Side chain replacements in a minibinder against a Knr4/Smi1-like protein

The target is a Knr4/Smi1-like domain-containing protein from Gammaproteobacteria.

Target sequence: MRQLRRPHNRLRVMTKAMHQIESILAKNEKYRLDEPIPPESEMDQVELALKAELKGWYRDFVRLGGLNDLRFSAEILAPQELLENQIYVKSRAYIAFASNGCGDLFCWSVGESPEIFLWDHETNRFTEDAPDFISWLERNRF

Starting minibinder: GKTIEELEQFLSLLYRQLKLVIKRMKAIADLGDPDLMQVWQDIYERYVAEIEKYKEMLREAKERQ

This is the structural model for those sequences.
Amino acid sequence: MRQLRRPHNRLRVMTKAMHQIESILAKNEKYRLDEPIPPESEMDQVELALKAELKGWYRDFVRLGGLNDLRFSAEILAPQELLENQIYVKSRAYIAFASNGCGDLFCWSVGESPEIFLWDHETNRFTEDAPDFISWLERNRF
Amino acid sequence: GKTIEELEQFLSLLYRQLKLVIKRMKAIADLGDPDLMQVWQDIYERYVAEIEKYKEMLREAKERQ
Repeated sequence: MRQLRRPHNRLRVMTKAMHQIESILAKNEKYRLDEPIPPESEMDQVELALKAELKGWYRDFVRLGGLNDLRFSAEILAPQELLENQIYVKSRAYIAFASNGCGDLFCWSVGESPEIFLWDHETNRFTEDAPDFISWLERNRF
Repeated sequence: GKTIEELEQFLSLLYRQLKLVIKRMKAIADLGDPDLMQVWQDIYERYVAEIEKYKEMLREAKERQ
């Protein structure tokens, strides 16, 4: 009996989402900070602390330098800031990833669902804000 | 309503976020792009307004103790 091959091969290829994100990011380097990109190990540590996987599109946005892009109309949170903001979202079904100064937080839902939600800090309710991250990101593109 | 601890925690969030906004505005100030600066000035002003609102709520909550 032959030994069974273990599934592996974690190839880092440009997904449709990565191409879409890259096309949205600022082309002119003057609009991009020259700050270090958080390493994969930092994102892995945040996943462990959250007890939830980060969305593939969040990792892709970070990998592409999106946190350094100055041309958005929202503050998109770095990996450690996800942890810092989670205590305010009173639900294990949502992870906050962005804000725009009103006190509310934009969230994704844990699991496979692509929608973006808005957490209302006054009512503690979650309402769908965008059908997916690409739509959300384009809407917040300056 | 919100407890004193909840109000203090949320204020801590707002101040942390405002610090990040200020850092971003400093980077934007060097670009000479007034429309982009106005976007972030509006964000800054929203944080300041929410902070003032929550400071008043906290003051009132402490007076009721």

All structures and outcomes described here are computed predictions, and none has been measured in an experiment.

Step 1. What does Asp35→Leu do in the binder's second helix?

Result: Predicted binding is essentially unchanged, and the starting design remains the running best. Both side chains rest against target Phe142, so a more hydrophobic partner for that ring brings no evident benefit.

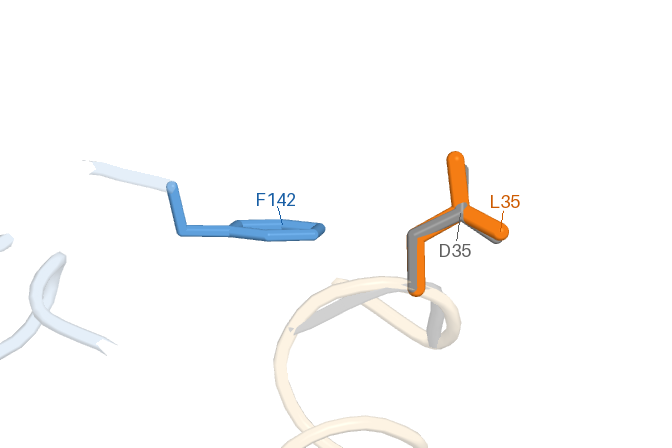
Asp35→Leu beside target Phe142, with the old side chain in gray, the new one in orange and the target in blue. In every panel, a dashed line is a polar contact in that particular model; a bond that most other predictions lack is treated as absent in the text.

Step 2. How does Trp40→Asp + Ile43→Tyr + Glu50→Val fare in the same helix?

Result: It underperforms badly in silico. Trp40 lies against target Ala74 and Glu75 and hydrogen bonds to the Phe72 backbone, while the small, charged Asp40 finds no lasting partner. Tyr43 adds hydrogen bonds to the target backbone, but Val50 gives up one to target His121. Losing the tryptophan is a plausible cause, though the effects are not separated.

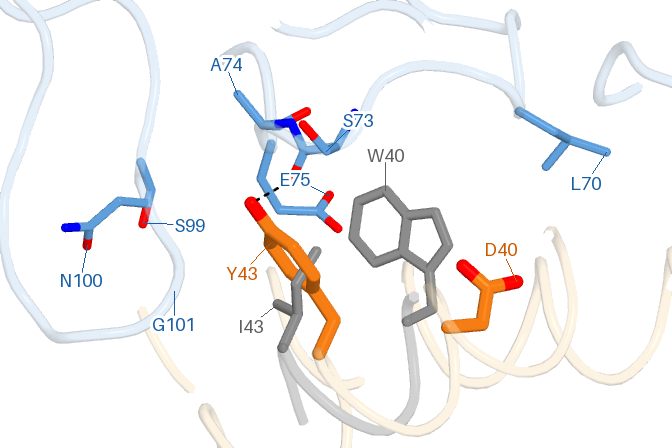
Ile43→Tyr and Trp40→Asp near target Ser73, Ala74, Glu75 and Asn100.

Step 3. What about Ala27→Tyr in the first helix?

Result: The predicted effect is strongly negative. Tyrosine keeps alanine's contact with target Leu70 and reaches target Leu33, but binder Arg16 and Leu20 lose their packing farther along the helix. The bulky ring may shift how the helix sits.

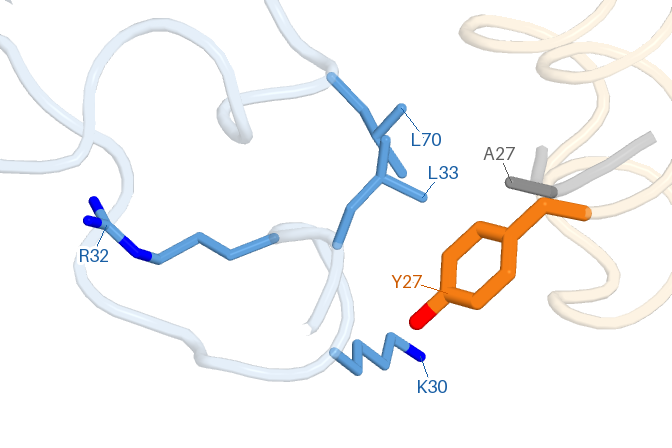
Ala27→Tyr with target Leu33 and Leu70.

Step 4. How does Tyr54→Arg, late in the second helix, compare?

Result: Predicted binding is reduced. Both residues hydrogen bond to target His121, but only tyrosine also packs against it, which suggests that the aromatic ring contributes.

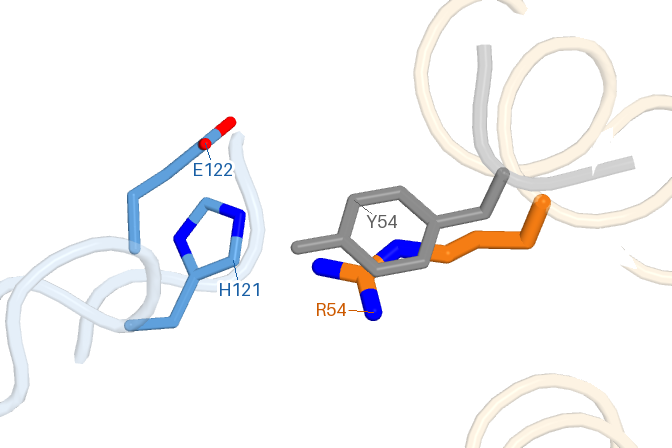
Tyr54→Arg beside target His121 and Glu122.

Step 5. What happens with Leu31→Tyr, in the loop between the helices?

Result: It is predicted to diminish binding sharply. Like leucine, the new ring contacts the target's Lys30 and Tyr31, and it adds a hydrogen bond to the Lys30 backbone. However, binder Ala27, Asp35 and Val39 each lose a contact, as though making room disturbs the surrounding fit.

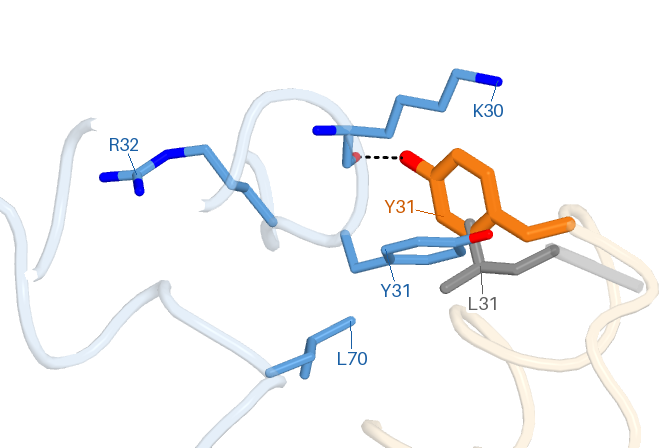
Binder Leu31→Tyr with the target's Lys30, Tyr31 and Leu70.

Step 6. What follows from Leu36→Trp, early in the second helix?

Result: The variant is far inferior by the score. Leucine nestles among target Tyr31, Arg71 and Phe142. Tryptophan trades Tyr31 for target Leu70, while binder Asp35 and Val39 lose packing and Trp40 loses its hydrogen bond. This space seems better sized for leucine.

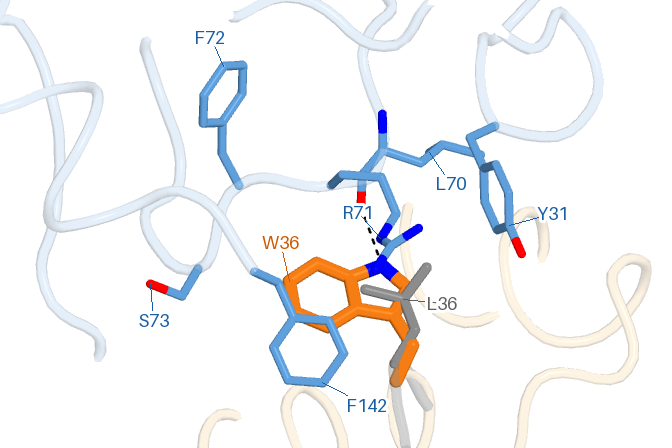
Leu36→Trp among target Tyr31, Leu70, Arg71 and Phe142.

Step 7. How does the loop respond to Leu31→Glu?

Result: Predicted binding is greatly reduced. The binder can no longer be placed reliably on the target, so its new contacts are unknown. A carboxylate is probably a poor substitute for leucine's nonpolar surface against target Lys30 and Tyr31.

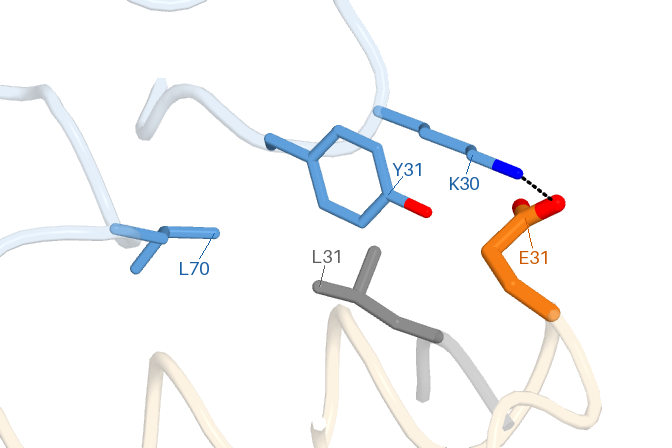
Leu31→Glu near target Lys30, Tyr31 and Leu70.

Step 8. What is the effect of Ala27→Phe + Leu31→Gln + Glu50→Tyr?

Result: This combination heavily underperforms the running best in silico, and no dependable bound arrangement emerges. The original residues touch target Leu70, the Lys30 and Tyr31 pair, and Cys102 and His121, respectively. Earlier steps cast suspicion on positions 27 and 31, but no single replacement can be blamed.

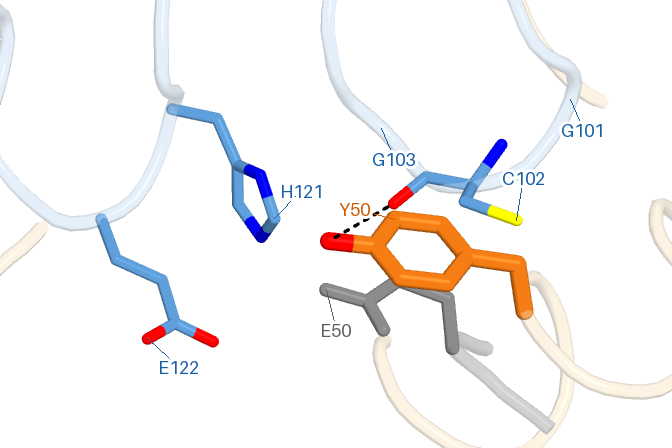
Glu50→Tyr near target Cys102, His121 and Glu122.

Step 9. What does the charge reversal Arg46→Glu do in the second helix?

Result: Predicted binding is improved, and this becomes the running best. Glutamate stays against target Gly101 but lacks arginine's hydrogen bond to the backbone of target Asn100. The contacts do not explain the gain.

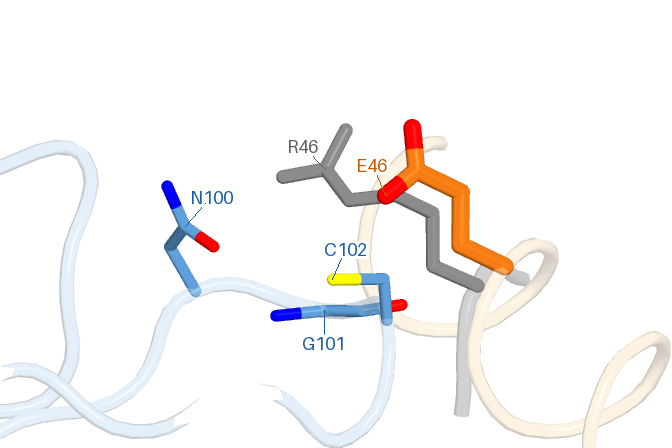
Arg46→Glu beside target Asn100, Gly101 and Cys102.

Step 10. With Glu46 in place, how does Phe10→Ser + Leu20→Lys + Leu36→Gln fare?

Result: The predicted effect is negative and large, with the binder's placement left uncertain. In the running best, Phe10 meets target Trp119 and His121, Leu20 meets target Glu75 and Glu81, and Leu36 meets target Tyr31 and Phe142. Making them all polar probably removes too much hydrophobic packing.

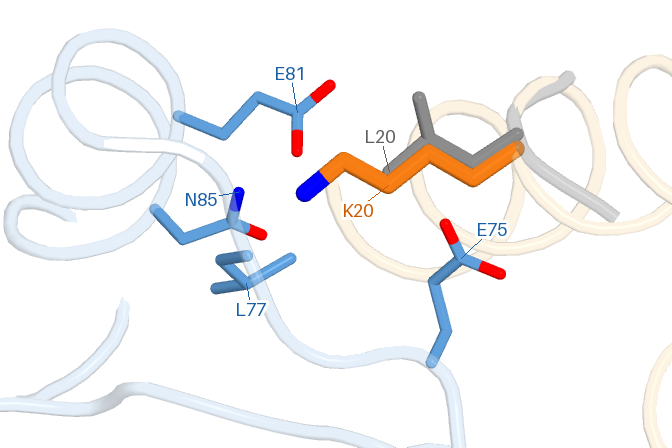
Leu20→Lys, overlaid on the earlier design's pose, near target Glu75 and Glu81.

Step 11. What happens with Glu46→Phe?

Result: It is far inferior by the score. The ring touches target Cys102 as well as Gly101, yet binder Ala27, Asp35 and Leu36 lose contacts around the connecting loop. The extra local packing may come at the expense of the fit elsewhere.

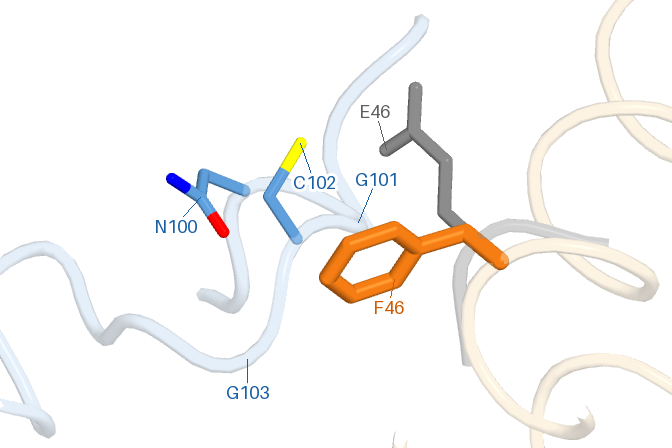
Glu46→Phe beside target Gly101 and Cys102.

Step 12. And the combination Ala27→Val + Val39→Thr + Glu46→Phe?

Result: Predicted binding is much reduced. Val27 reaches target Leu33 and Phe46 reaches target Cys102, but Thr39 loses valine's contact with target Ser73, and binder Gln9, Ser12 and Leu20 lose interactions too. Phe46 is costly on its own, and these companions do not rescue it.

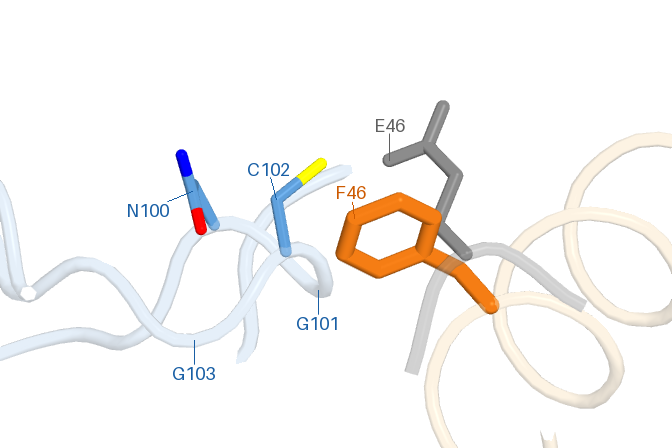
Glu46→Phe in the combined variant, with target Asn100 through Gly103.

Step 13. What does Asp33→Phe do in the connecting loop?

Result: It is predicted to diminish binding. Aspartate hydrogen bonds to target Tyr31. Phenylalanine spreads over target Tyr31, Arg71 and Phe142 but cannot make that bond, and binder Leu36 loses touch with the tyrosine. The specific polar contact appears to be worth more than the added surface.

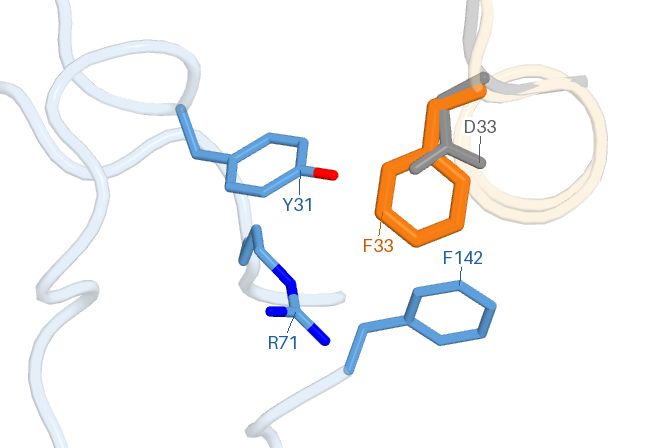
Asp33→Phe among target Tyr31, Arg71 and Phe142.

Step 14. How does Trp40→Met compare in the second helix?

Result: It underperforms in silico. Tryptophan covers target Ser73, Ala74 and Glu75 and hydrogen bonds to the Phe72 backbone, whereas methionine makes no persistent contact. Hydrophobicity alone seems insufficient without the broad ring and its hydrogen bond donor.

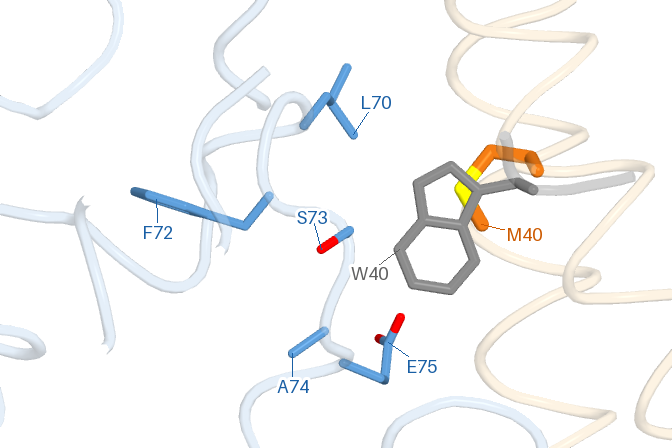
Trp40→Met beside target Phe72 through Glu75.

Step 15. What about Leu31→Asp in the loop?

Result: The predicted effect is strongly negative, and the modelled complex is too uncertain to interpret. Together with the tyrosine and glutamate variants, this suggests that target Lys30 and Tyr31 prefer a medium-sized aliphatic neighbor, despite the lysine's positive charge.

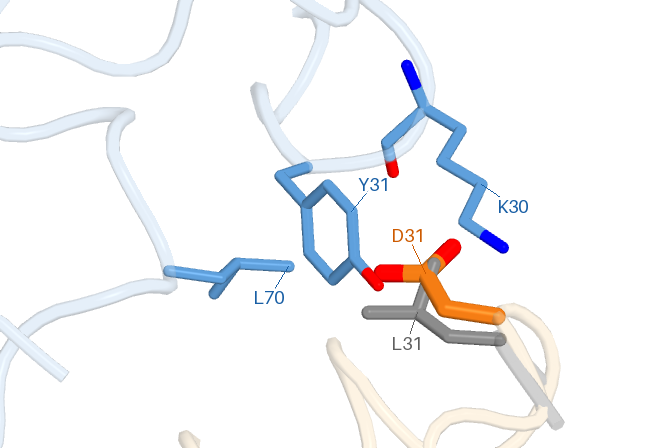
Leu31→Asp, overlaid on the earlier design's pose, near target Lys30 and Tyr31.

Step 16. What comes of Leu20→Phe + Glu46→Arg + Tyr47→Ala, spanning both helices?

Result: The set is predicted to boost binding and becomes the running best. Phe20 keeps target Glu75 but leaves Glu81, and the restored Arg46 rests on target Cys102. Ala47 gives up tyrosine's hydrogen bonds to target Ser99 and Gly101, while binder Gln17 now packs against both and bonds to the backbone of target Cys102. Removing the ring may make room for Gln17, although no replacement is tested alone on this design.

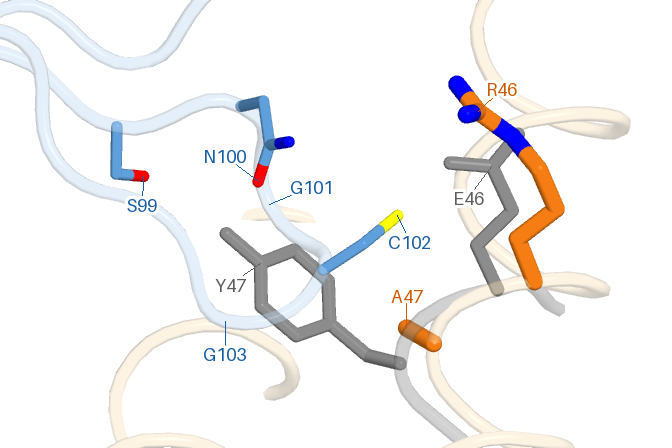
Tyr47→Ala and Glu46→Arg along target Ser99 through Gly103.

Step 17. How does Gln9→Gly + Arg16→Ile + Phe20→Lys fare in the first helix?

Result: Predicted binding is about the same, so the running best stands. Gly9 loses glutamine's hydrogen bond to target Lys90 and most of its contact with target Tyr88, while position 16 only grazes the target either way. Lys20 gains a salt bridge to target Glu81, which may offset the losses.

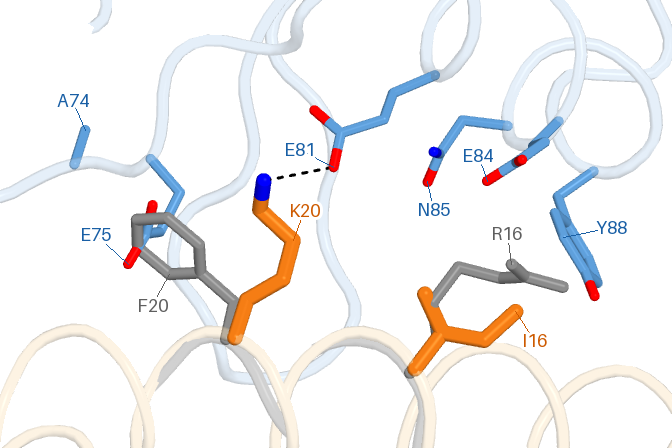
Phe20→Lys and Arg16→Ile near target Glu75, Glu81, Glu84 and Tyr88.

Step 18. What does Phe10→Ile do in the first helix?

Result: It outperforms the running best in silico and is kept. Phenylalanine leans on target Trp119, whereas isoleucine merely brushes target His121. Meanwhile, binder Leu13 gains contact with target Leu105, and binder Lys2 hydrogen bonds to the backbone of target Glu122. The smaller side chain may let this end of the binder settle closer.

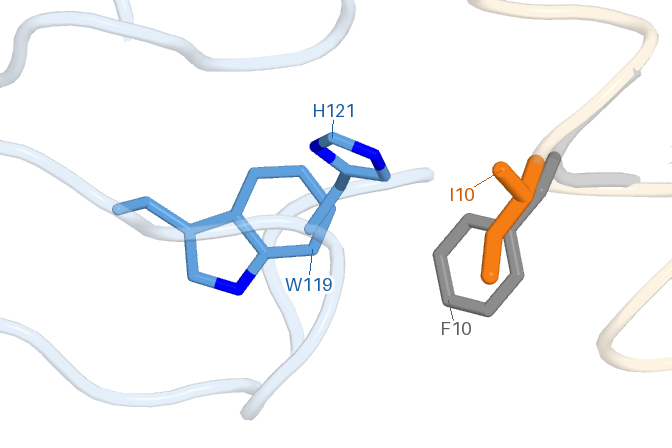
Phe10→Ile beside target Trp119 and His121.

The design from step 18 is the best overall and is far superior to the start by the score. It carries Phe10→Ile + Leu20→Phe + Tyr47→Ala, with position 46 back to arginine, and its interface is predicted with confidence.

Final sequence: GKTIEELEQILSLLYRQLKFVIKRMKAIADLGDPDLMQVWQDIYERAVAEIEKYKEMLREAKERQ

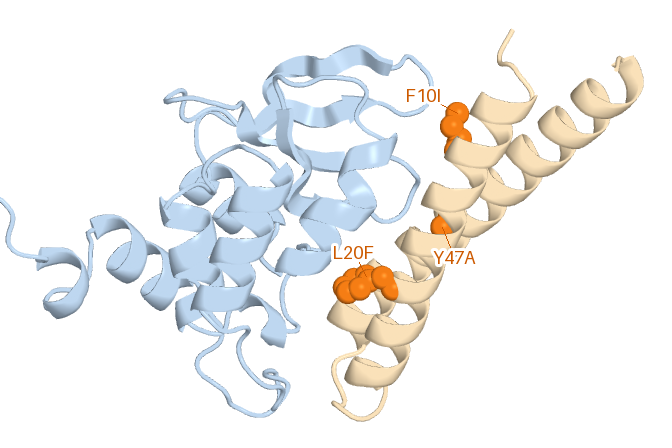
The final complex, with the target in pale blue, the binder in pale orange and side chains that differ from the start as orange spheres.

Against this target, the predictions favor a closely fitted connecting loop and early second helix. Binder Leu31 and Leu36 supply moderate aliphatic bulk around target Tyr31, binder Asp33 hydrogen bonds to that tyrosine, and binder Trp40 lays a broad ring over target Ser73 and Ala74. Position 27 does best as alanine, and Tyr54 offers an aromatic face to target His121.

Elsewhere, the predictions favor some smaller side chains: isoleucine at 10 and, in combination with Phe20 and Arg46, alanine at 47. In that setting, binder Gln17 hydrogen bonds along the target backbone from Gly101 to Asp104, and binder Leu13 sits against target Tyr88, Leu105 and Trp119. The choices to avoid are acids at 31, aspartate or methionine at 40, and the aromatic replacements tried at 27, 31, 33, 36 and 46, which add local contacts while others are lost.